Designing a nanobody against a DUF2845 domain-containing protein

This site poses a problem of mixed chemistry: greasy side chains sit beside charges of both signs, so a binder must cover the former while accommodating the latter. The target is a DUF2845 domain-containing protein from Betaproteobacteria, possibly a single domain of it, and the binder is a 114-residue nanobody. All structures here are computed, and each effect on binding is a model's judgment of the interface rather than a measurement.

Target sequence: MKTLCLIALFCSSTMAFADSMRCEQSLVSTGDPLFMAQEKCGPPSDKREYSVPATYTNRHGKTVVDPNKRAAEHQVWTYNFGPNRLMVRINAINNKIEQIETLGYGK

Starting nanobody: QVQLQESGGGLVQAGGSLRLSCAASGSTPGIKYMGWYRQAPGKQREFVAISHGRRTEVAGSVKGRFTISRDNAKNTVYLQMNSLEPEDTAVYYCNVLILGREYWGQGTQVTVSA

Predicted starting complex, target first:
Amino acid sequence: MKTLCLIALFCSSTMAFADSMRCEQSLVSTGDPLFMAQEKCGPPSDKREYSVPATYTNRHGKTVVDPNKRAAEHQVWTYNFGPNRLMVRINAINNKIEQIETLGYGK
Amino acid sequence: QVQLQESGGGLVQAGGSLRLSCAASGSTPGIKYMGWYRQAPGKQREFVAISHGRRTEVAGSVKGRFTISRDNAKNTVYLQMNSLEPEDTAVYYCNVLILGREYWGQGTQVTVSA
Repeated sequence: MKTLCLIALFCSSTMAFADSMRCEQSLVSTGDPLFMAQEKCGPPSDKREYSVPATYTNRHGKTVVDPNKRAAEHQVWTYNFGPNRLMVRINAINNKIEQIETLGYGK
Repeated sequence: QVQLQESGGGLVQAGGSLRLSCAASGSTPGIKYMGWYRQAPGKQREFVAISHGRRTEVAGSVKGRFTISRDNAKNTVYLQMNSLEPEDTAVYYCNVLILGREYWGQGTQVTVSA
């Protein structure tokens, strides 16, 4: 009973994928450079950044860092537009917006 | 109001070059960025290049072949397109952001023949 309720609460997440995020009279879309989100929508409420090294499988079957390729720079931006609008999360790789997600209402 | 005048499109053979221009006129106080998108038949409009302050960004599909530059005194952005391929055939749109508002040109056709 308790485990099923926890699973049900977890499964009731209201996330959805979108092609774009609207800000005033402007639109930010997947494929856009990330800085356009800041120019059109202002700074995000939260930023997270991390690097993912380029890798390859060597002749021994191991995954190793590729010294000839630069790490991919990931950024996750969250926009909280207040309680009357759904929050938006932007995932970008190397300053290119790869994914836009709608989340729950903001605060 | 803002008017965008695009020029430089046309028909070119593969391997050739074209230079697109877009001049912004009218109420253009404090242009934030100027750039280019393109749309091929049956495809979604896609980002090509943008100039924002001292920064430029170019889409990966055209990196190394296309270069964007900007003349702030003339409020004009240029797209130098080299080593053109048939896959570059599209309508190219100028895109400008002024005071939080987007403006789009009417588009200029670029056709690259084999």

Numbering runs sequentially along each chain, without an antibody scheme. On the target, a helix presents Phe35, Met36, Glu39 and Lys40, a strand carries Gln25, Ser26 and Leu27, and loops supply Glu24, Asp32 and Pro33.

The starting binder meets the helix with Tyr33 in CDR1, with Ile50, His52 and Glu57 in CDR2, and with Leu97 in CDR3. Also in CDR3, Gly100 and Glu102 reach the strand, and Glu102 pairs with target Lys40. Framework residues Tyr37 and Phe47 touch target Asp32 and Pro33, respectively. Every substitution is in the binder, and each candidate is built on and compared with the incumbent, the best design so far.

1. What does Tyr33Val do in CDR1? The candidate is about as good a predicted binder as the start, which remains the incumbent. Tyrosine rests on target Met36 and Lys40 and hydrogen-bonds to the lysine, while the smaller valine reaches only Met36. Binder Tyr37 and Gly100 also lose hydrogen bonds, to target Asp32 and Ser26. These bonds appear dispensable in this setting.

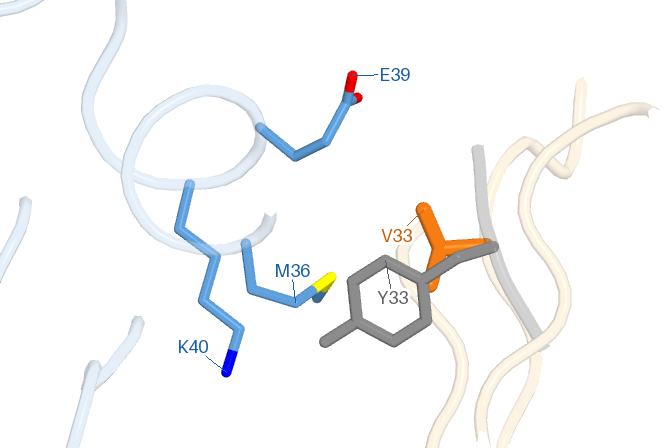
Tyr33Val beside target Met36, Glu39 and Lys40, with the old side chain in gray, the new one in orange and target residues in blue. Here and below, any dashes link polar atoms that lie close in one sampled model; some don't hold up in repeat predictions, and the text doesn't count them.

2. How does Leu97Phe fare in CDR3? It gives a better predicted binder and becomes the incumbent. Leucine touches target Glu39 and Lys40, whereas phenylalanine touches only Lys40, and the backbone hydrogen bond from binder Gly100 to target Ser26 disappears. Nothing in that list explains the gain, though a flat ring may sit well against the lysine's hydrocarbon stem.

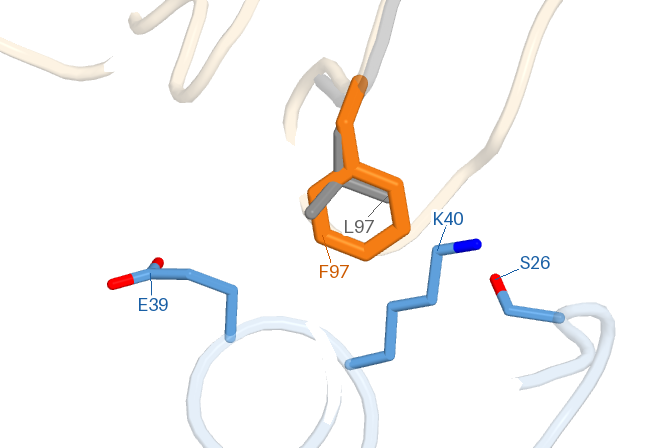
Leu97Phe with target Ser26, Glu39 and Lys40.

3. What follows from Arg55Phe in CDR2? This is a poorer predicted binder, so arginine stays. Neither side chain makes steady contact with the target, leaving the cause unclear. Removing a positive charge or exposing a greasy ring could matter indirectly.

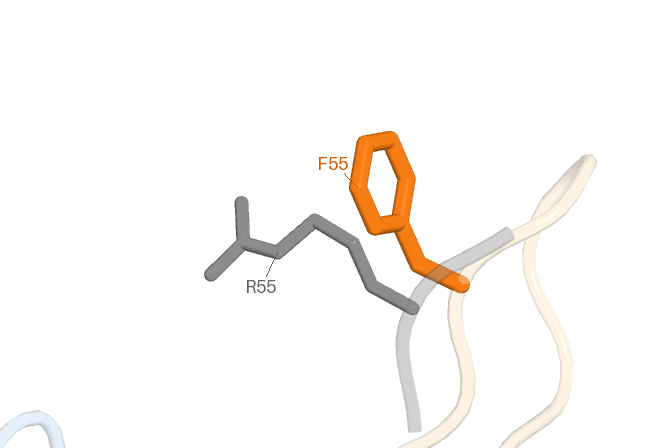
Arg55Phe, with no target residue near enough to draw.

4. What happens with Tyr33Ile/Glu57Asp? The pair makes a far poorer predicted binder and is dropped. In the incumbent, Tyr33 lies against target Phe35, Met36 and Lys40, while Glu57 lies against target Pro33 and Phe35. The candidate cannot be placed reliably on the target. Both side chains shrink, which may disturb the fit, but their effects cannot be separated.

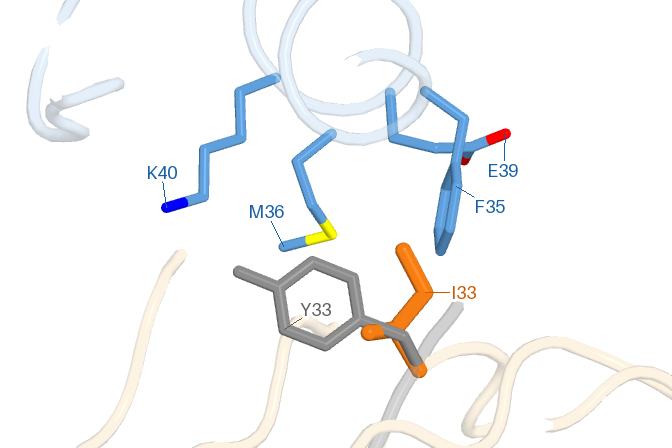
Tyr33Ile with target Phe35, Met36, Glu39 and Lys40.

5. What is the effect of Glu102Arg in CDR3? A far poorer predicted binder results, and the incumbent stands. Glutamate forms a salt bridge with target Lys40, and with arginine no convincing binding arrangement emerges. The likely reason is that the substitution replaces an attraction with repulsion between positive charges.

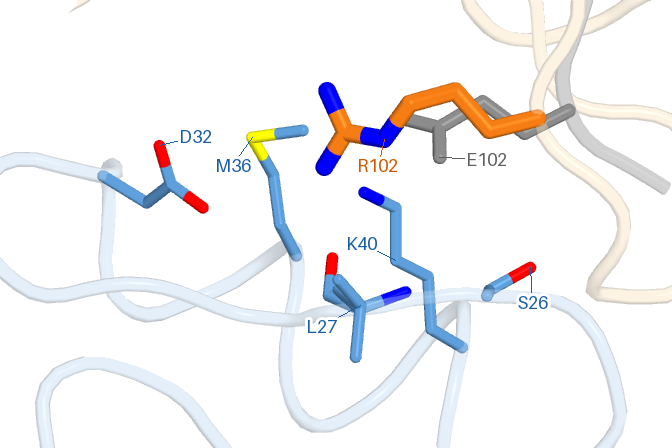
Glu102Arg laid onto the earlier design's pose, with target Ser26, Leu27, Asp32, Met36 and Lys40.

6. How does Tyr33Lys compare? It is a much poorer predicted binder and is set aside. Tyrosine covers target Phe35, Met36 and Lys40, but the lysine candidate finds no dependable position. Although target Glu39 is nearby, a positive charge probably sits badly among greasy side chains and next to another lysine.

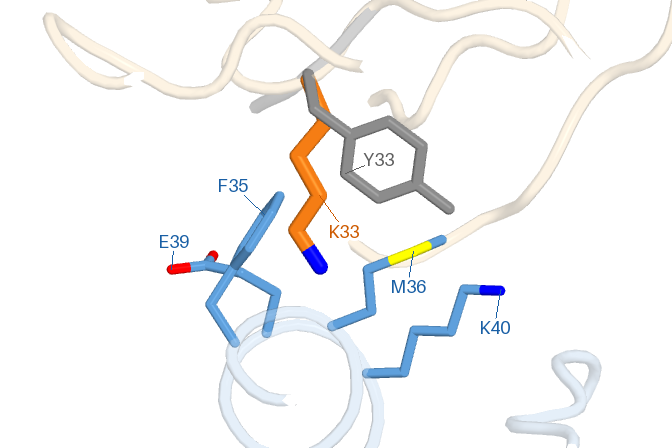
Tyr33Lys laid onto the earlier design's pose, with target Phe35, Met36, Glu39 and Lys40.

7. What comes of Tyr33Leu/Gly100Arg? Together they make a better predicted binder, and both are carried forward. Leucine stays against target Met36 and Lys40, giving up the tyrosine's hydrogen bond and its contact with Phe35. Where glycine only grazes target Ser26, arginine forms a salt bridge with target Glu24. Binder Phe97 and Glu102 now lean on target Ser26, and binder Arg101 on target Gln25. A closer fit of CDR3 along the strand may explain the gain, but neither substitution can be credited alone.

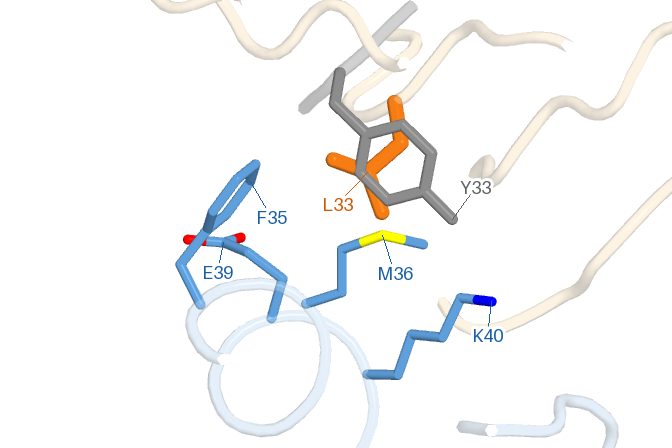
Tyr33Leu with target Phe35, Met36, Glu39 and Lys40.

8. What does the reversal Phe97Leu do in this setting? It yields a poorer predicted binder, so phenylalanine is retained. The ring spans target Ser26 and Lys40, while leucine contacts Glu39 and Lys40. Binder Leu33 also loses touch with target Met36 and Lys40. Phenylalanine thus beats leucine in both backgrounds, here perhaps because it links strand and helix and supports the neighboring packing.

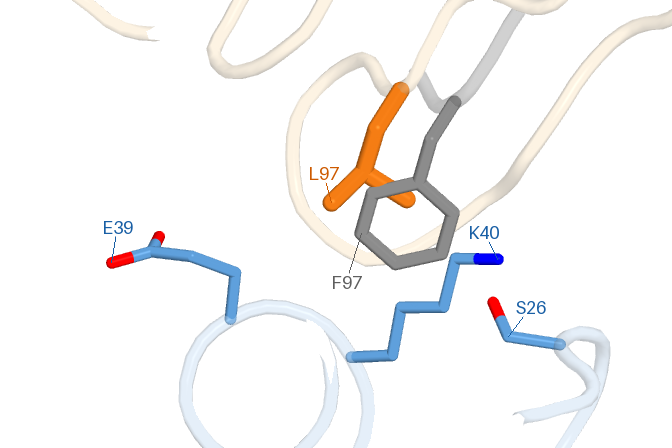
Phe97Leu with target Ser26, Glu39 and Lys40.

9. Where does His52Leu/Glu102Asp lead? This candidate is a better predicted binder and takes over as incumbent. Leu52 keeps the histidine's packing against target Phe35 and Glu39, without its hydrogen bond to Glu39. Asp102 preserves the salt bridge to target Lys40, the contact with Ser26 and the hydrogen bond to the Leu27 backbone, and adds a main-chain hydrogen bond with Gln25. Binder Leu33 slips off target Met36. The shorter acid may draw CDR3 toward the strand, and leucine may suit the aromatic target residue, but their shares are unknown.

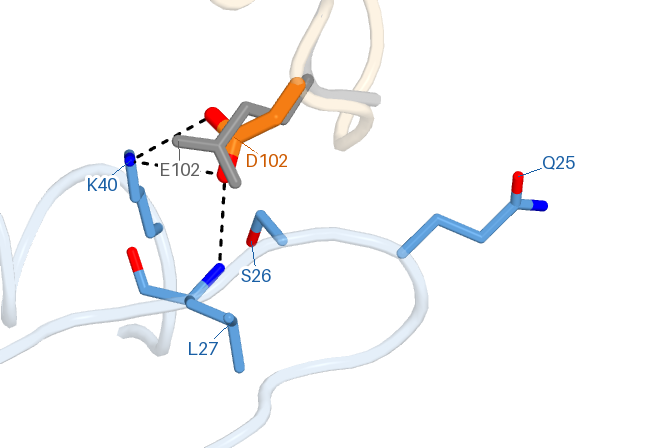
Glu102Asp with target Gln25, Ser26, Leu27 and Lys40.

10. What is the result of Glu57Tyr/Asp102Asn? The candidate is a far poorer predicted binder, and neither substitution is kept. Tyr57 still touches target Phe35 but trades Pro33 for Asn95. Neutral Asn102 has only a hydrogen bond to target Lys40, losing the salt bridge and its hold on the strand. Packing by binder Arg55, Phe97 and Arg100 against target Phe35, Ser26 and Glu24, respectively, also goes. This fits a need for an acid at binder position 102, although the tyrosine may contribute.

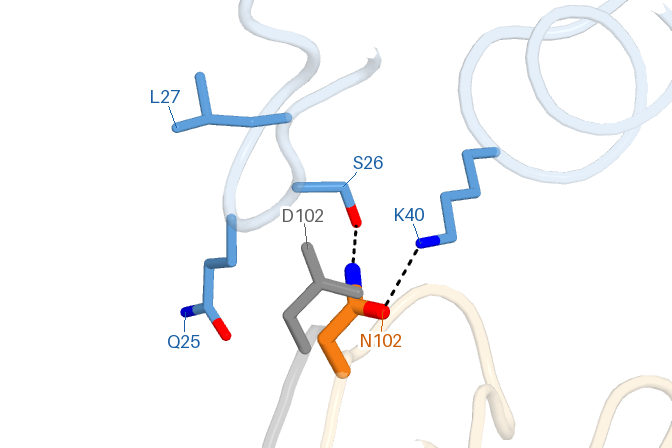
Asp102Asn with target Gln25, Ser26, Leu27 and Lys40.

11. Does Arg54Thr in CDR2 alter anything? It is an equally good predicted binder, more or less, and the incumbent is unchanged. Neither residue touches the target consistently, which suggests that this position has little role in recognition.

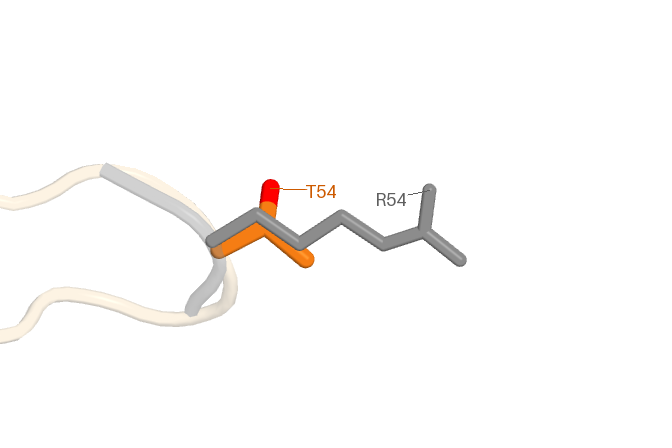
Arg54Thr, with no target residue close enough to show.

12. How does Leu33Glu/Arg101His turn out? It produces a much poorer predicted binder and is discarded. In the incumbent, Leu33 rests on target Lys40, and Arg101 both packs against and hydrogen-bonds to target Gln25. The candidate's placement is too uncertain to assign contacts. Glutamate might pair with target Lys40, but it would also sit near Glu39 and the greasy helix face. That mismatch, the loss of arginine or both could be responsible.

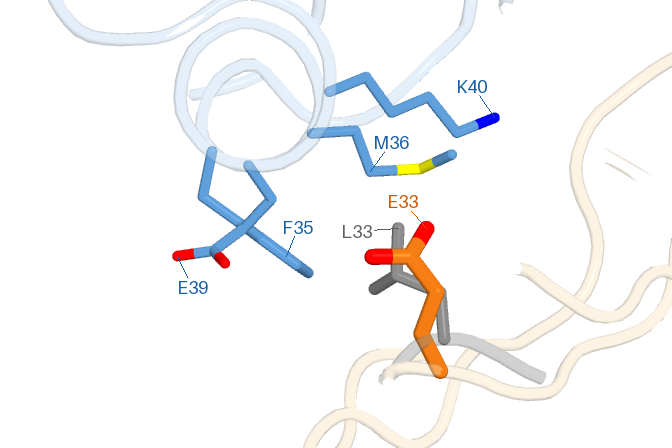
Leu33Glu with target Phe35, Met36, Glu39 and Lys40.

13. What about Leu33Trp? Tryptophan makes a poorer predicted binder, so leucine stays. The large ring reaches target Phe35, Met36, Glu39 and Lys40, where leucine touches only Lys40, and binder Lys32 and Arg100 gain contacts too. However, binder Leu52 comes off target Glu39, Glu57 off Pro33, and Phe97 off Ser26. The added bulk seems to win contact at its neighbors' expense.

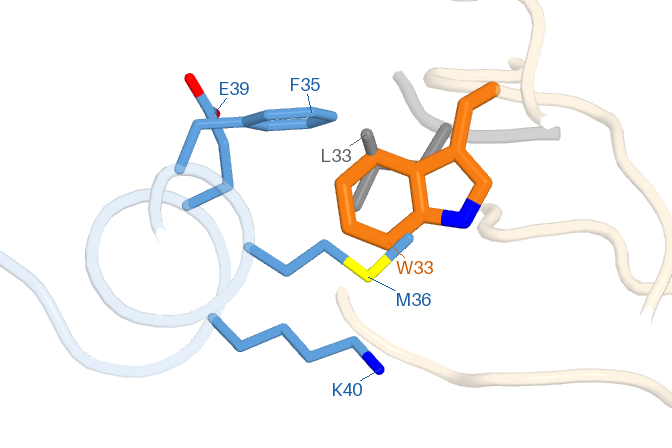
Leu33Trp with target Phe35, Met36, Glu39 and Lys40.

14. What does Lys32Glu/Arg55Tyr bring? A far poorer predicted binder emerges, and the incumbent holds. Binder Lys32, in CDR1, forms a salt bridge with target Glu39, and glutamate puts a like charge beside it instead. Tyr55 lies on target Phe35, as arginine does in the incumbent. Repulsion is a plausible cause, but an aromatic residue at position 55 is also unfavorable in candidate 3, so both may count.

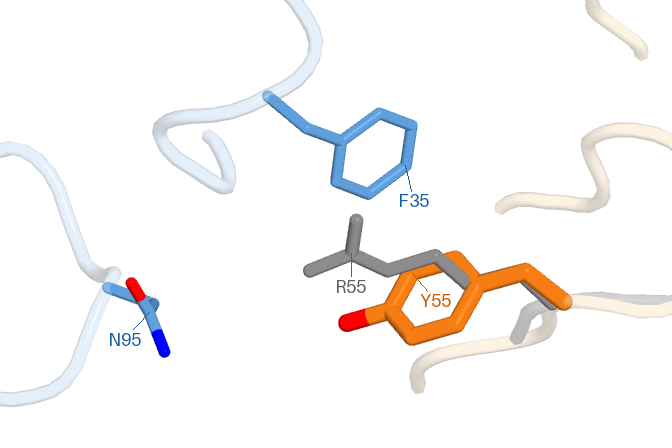
Arg55Tyr with target Phe35 and Asn95.

15. How does Arg55Phe/Arg100Ser perform? It is a poorer predicted binder and is not adopted. Phe55 maintains contact with target Phe35, though binder Glu57 loses its own. Ser100 touches target Glu24 and makes a main-chain hydrogen bond with Gln25, but cannot form the arginine's salt bridge to Glu24. Since Arg55Phe is unfavorable by itself in an earlier background, the drop cannot be pinned on that bridge.

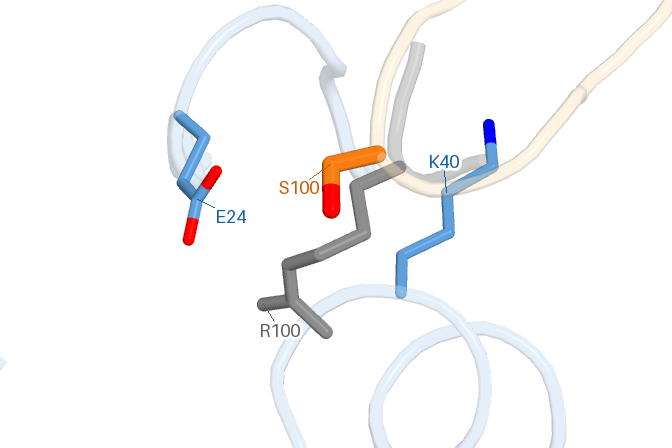
Arg100Ser with target Glu24 and Lys40.

16. What changes with Phe97Tyr? The candidate is a comparable predicted binder, and the incumbent keeps phenylalanine. Both rings lie against target Ser26 and Lys40. Binder Leu33 regains target Met36, while binder Arg100 loses its salt bridge to target Glu24. The ring appears to be what counts, with the hydroxyl merely tolerated.

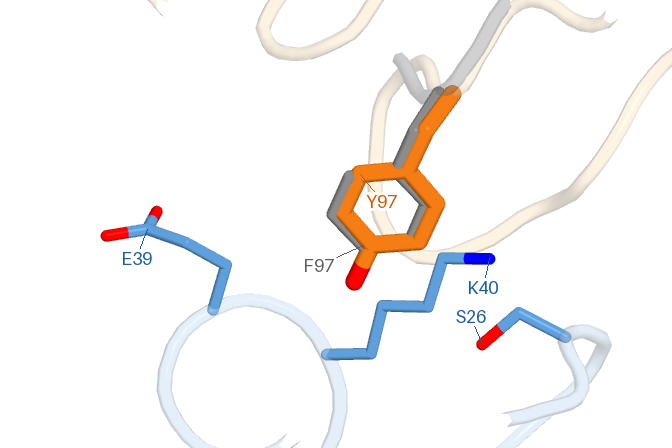
Phe97Tyr with target Ser26, Glu39 and Lys40.

17. What does Ile98Arg do in CDR3? It makes a better predicted binder and becomes the incumbent. Neither side chain has a lasting contact with the target. Elsewhere, binder Leu33 recovers target Met36 and the bridge from binder Arg100 to target Glu24 disappears. The same shifts accompany no gain in candidate 16, so they do not explain this one. An effect on loop shape or overall charge is possible.

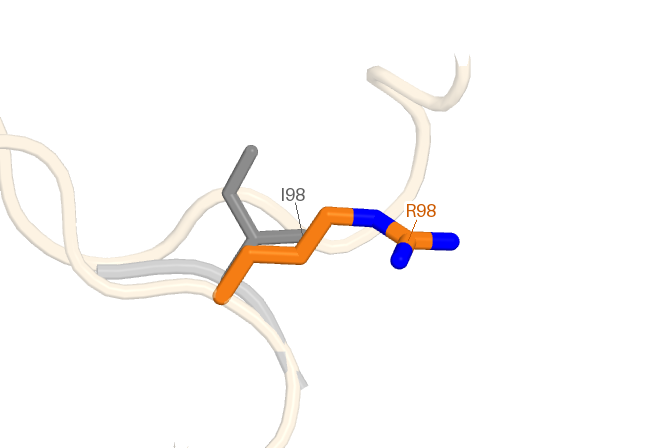
Ile98Arg, with no target residue near enough to be drawn.

Candidate 17 is the best design overall, carrying Tyr33Leu/His52Leu/Leu97Phe/Ile98Arg/Gly100Arg/Glu102Asp. It is a far better predicted binder than the start, and its interface is modelled with confidence.

Final nanobody: QVQLQESGGGLVQAGGSLRLSCAASGSTPGIKLMGWYRQAPGKQREFVAISLGRRTEVAGSVKGRFTISRDNAKNTVYLQMNSLEPEDTAVYYCNVFRLRRDYWGQGTQVTVSA

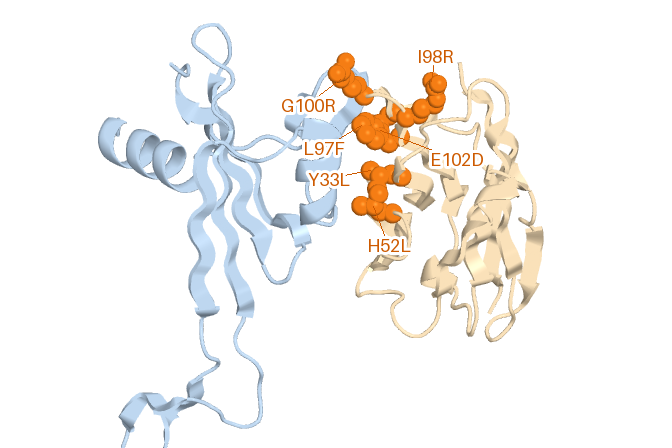
The whole final complex, with the target in pale blue, the binder in pale orange and side chains that differ from the start as orange spheres.

What does this target want from a binder? The predictions favor an interface built around target Lys40. An acid at binder position 102 pairs with its charge, and an aromatic ring at 97, phenylalanine or tyrosine, lies between it and target Ser26. Binder Arg100, Arg101 and Asp102 follow the target from Glu24 to Leu27, partly through backbone hydrogen bonds, and the salt bridge to Glu24 appears optional.

Against the helix, the predictions favor moderate, uncharged side chains at binder position 33, with leucine in the best design, though the isoleucine candidate warns that greasiness is no guarantee. Binder Ile50, Leu52, Arg55 and Glu57 surround target Phe35, while framework Tyr37 and Phe47, never varied, meet target Asp32 and Pro33. Arginine at binder position 98 is favored for reasons the contacts do not reveal.

The clearest things to avoid in the binder, by these predictions, are arginine at 102, lysine or tryptophan at 33, leucine at 97 and phenylalanine at 55. Acids at 32 or 33 and a neutral amide at 102 also look risky, but that evidence comes only from paired substitutions.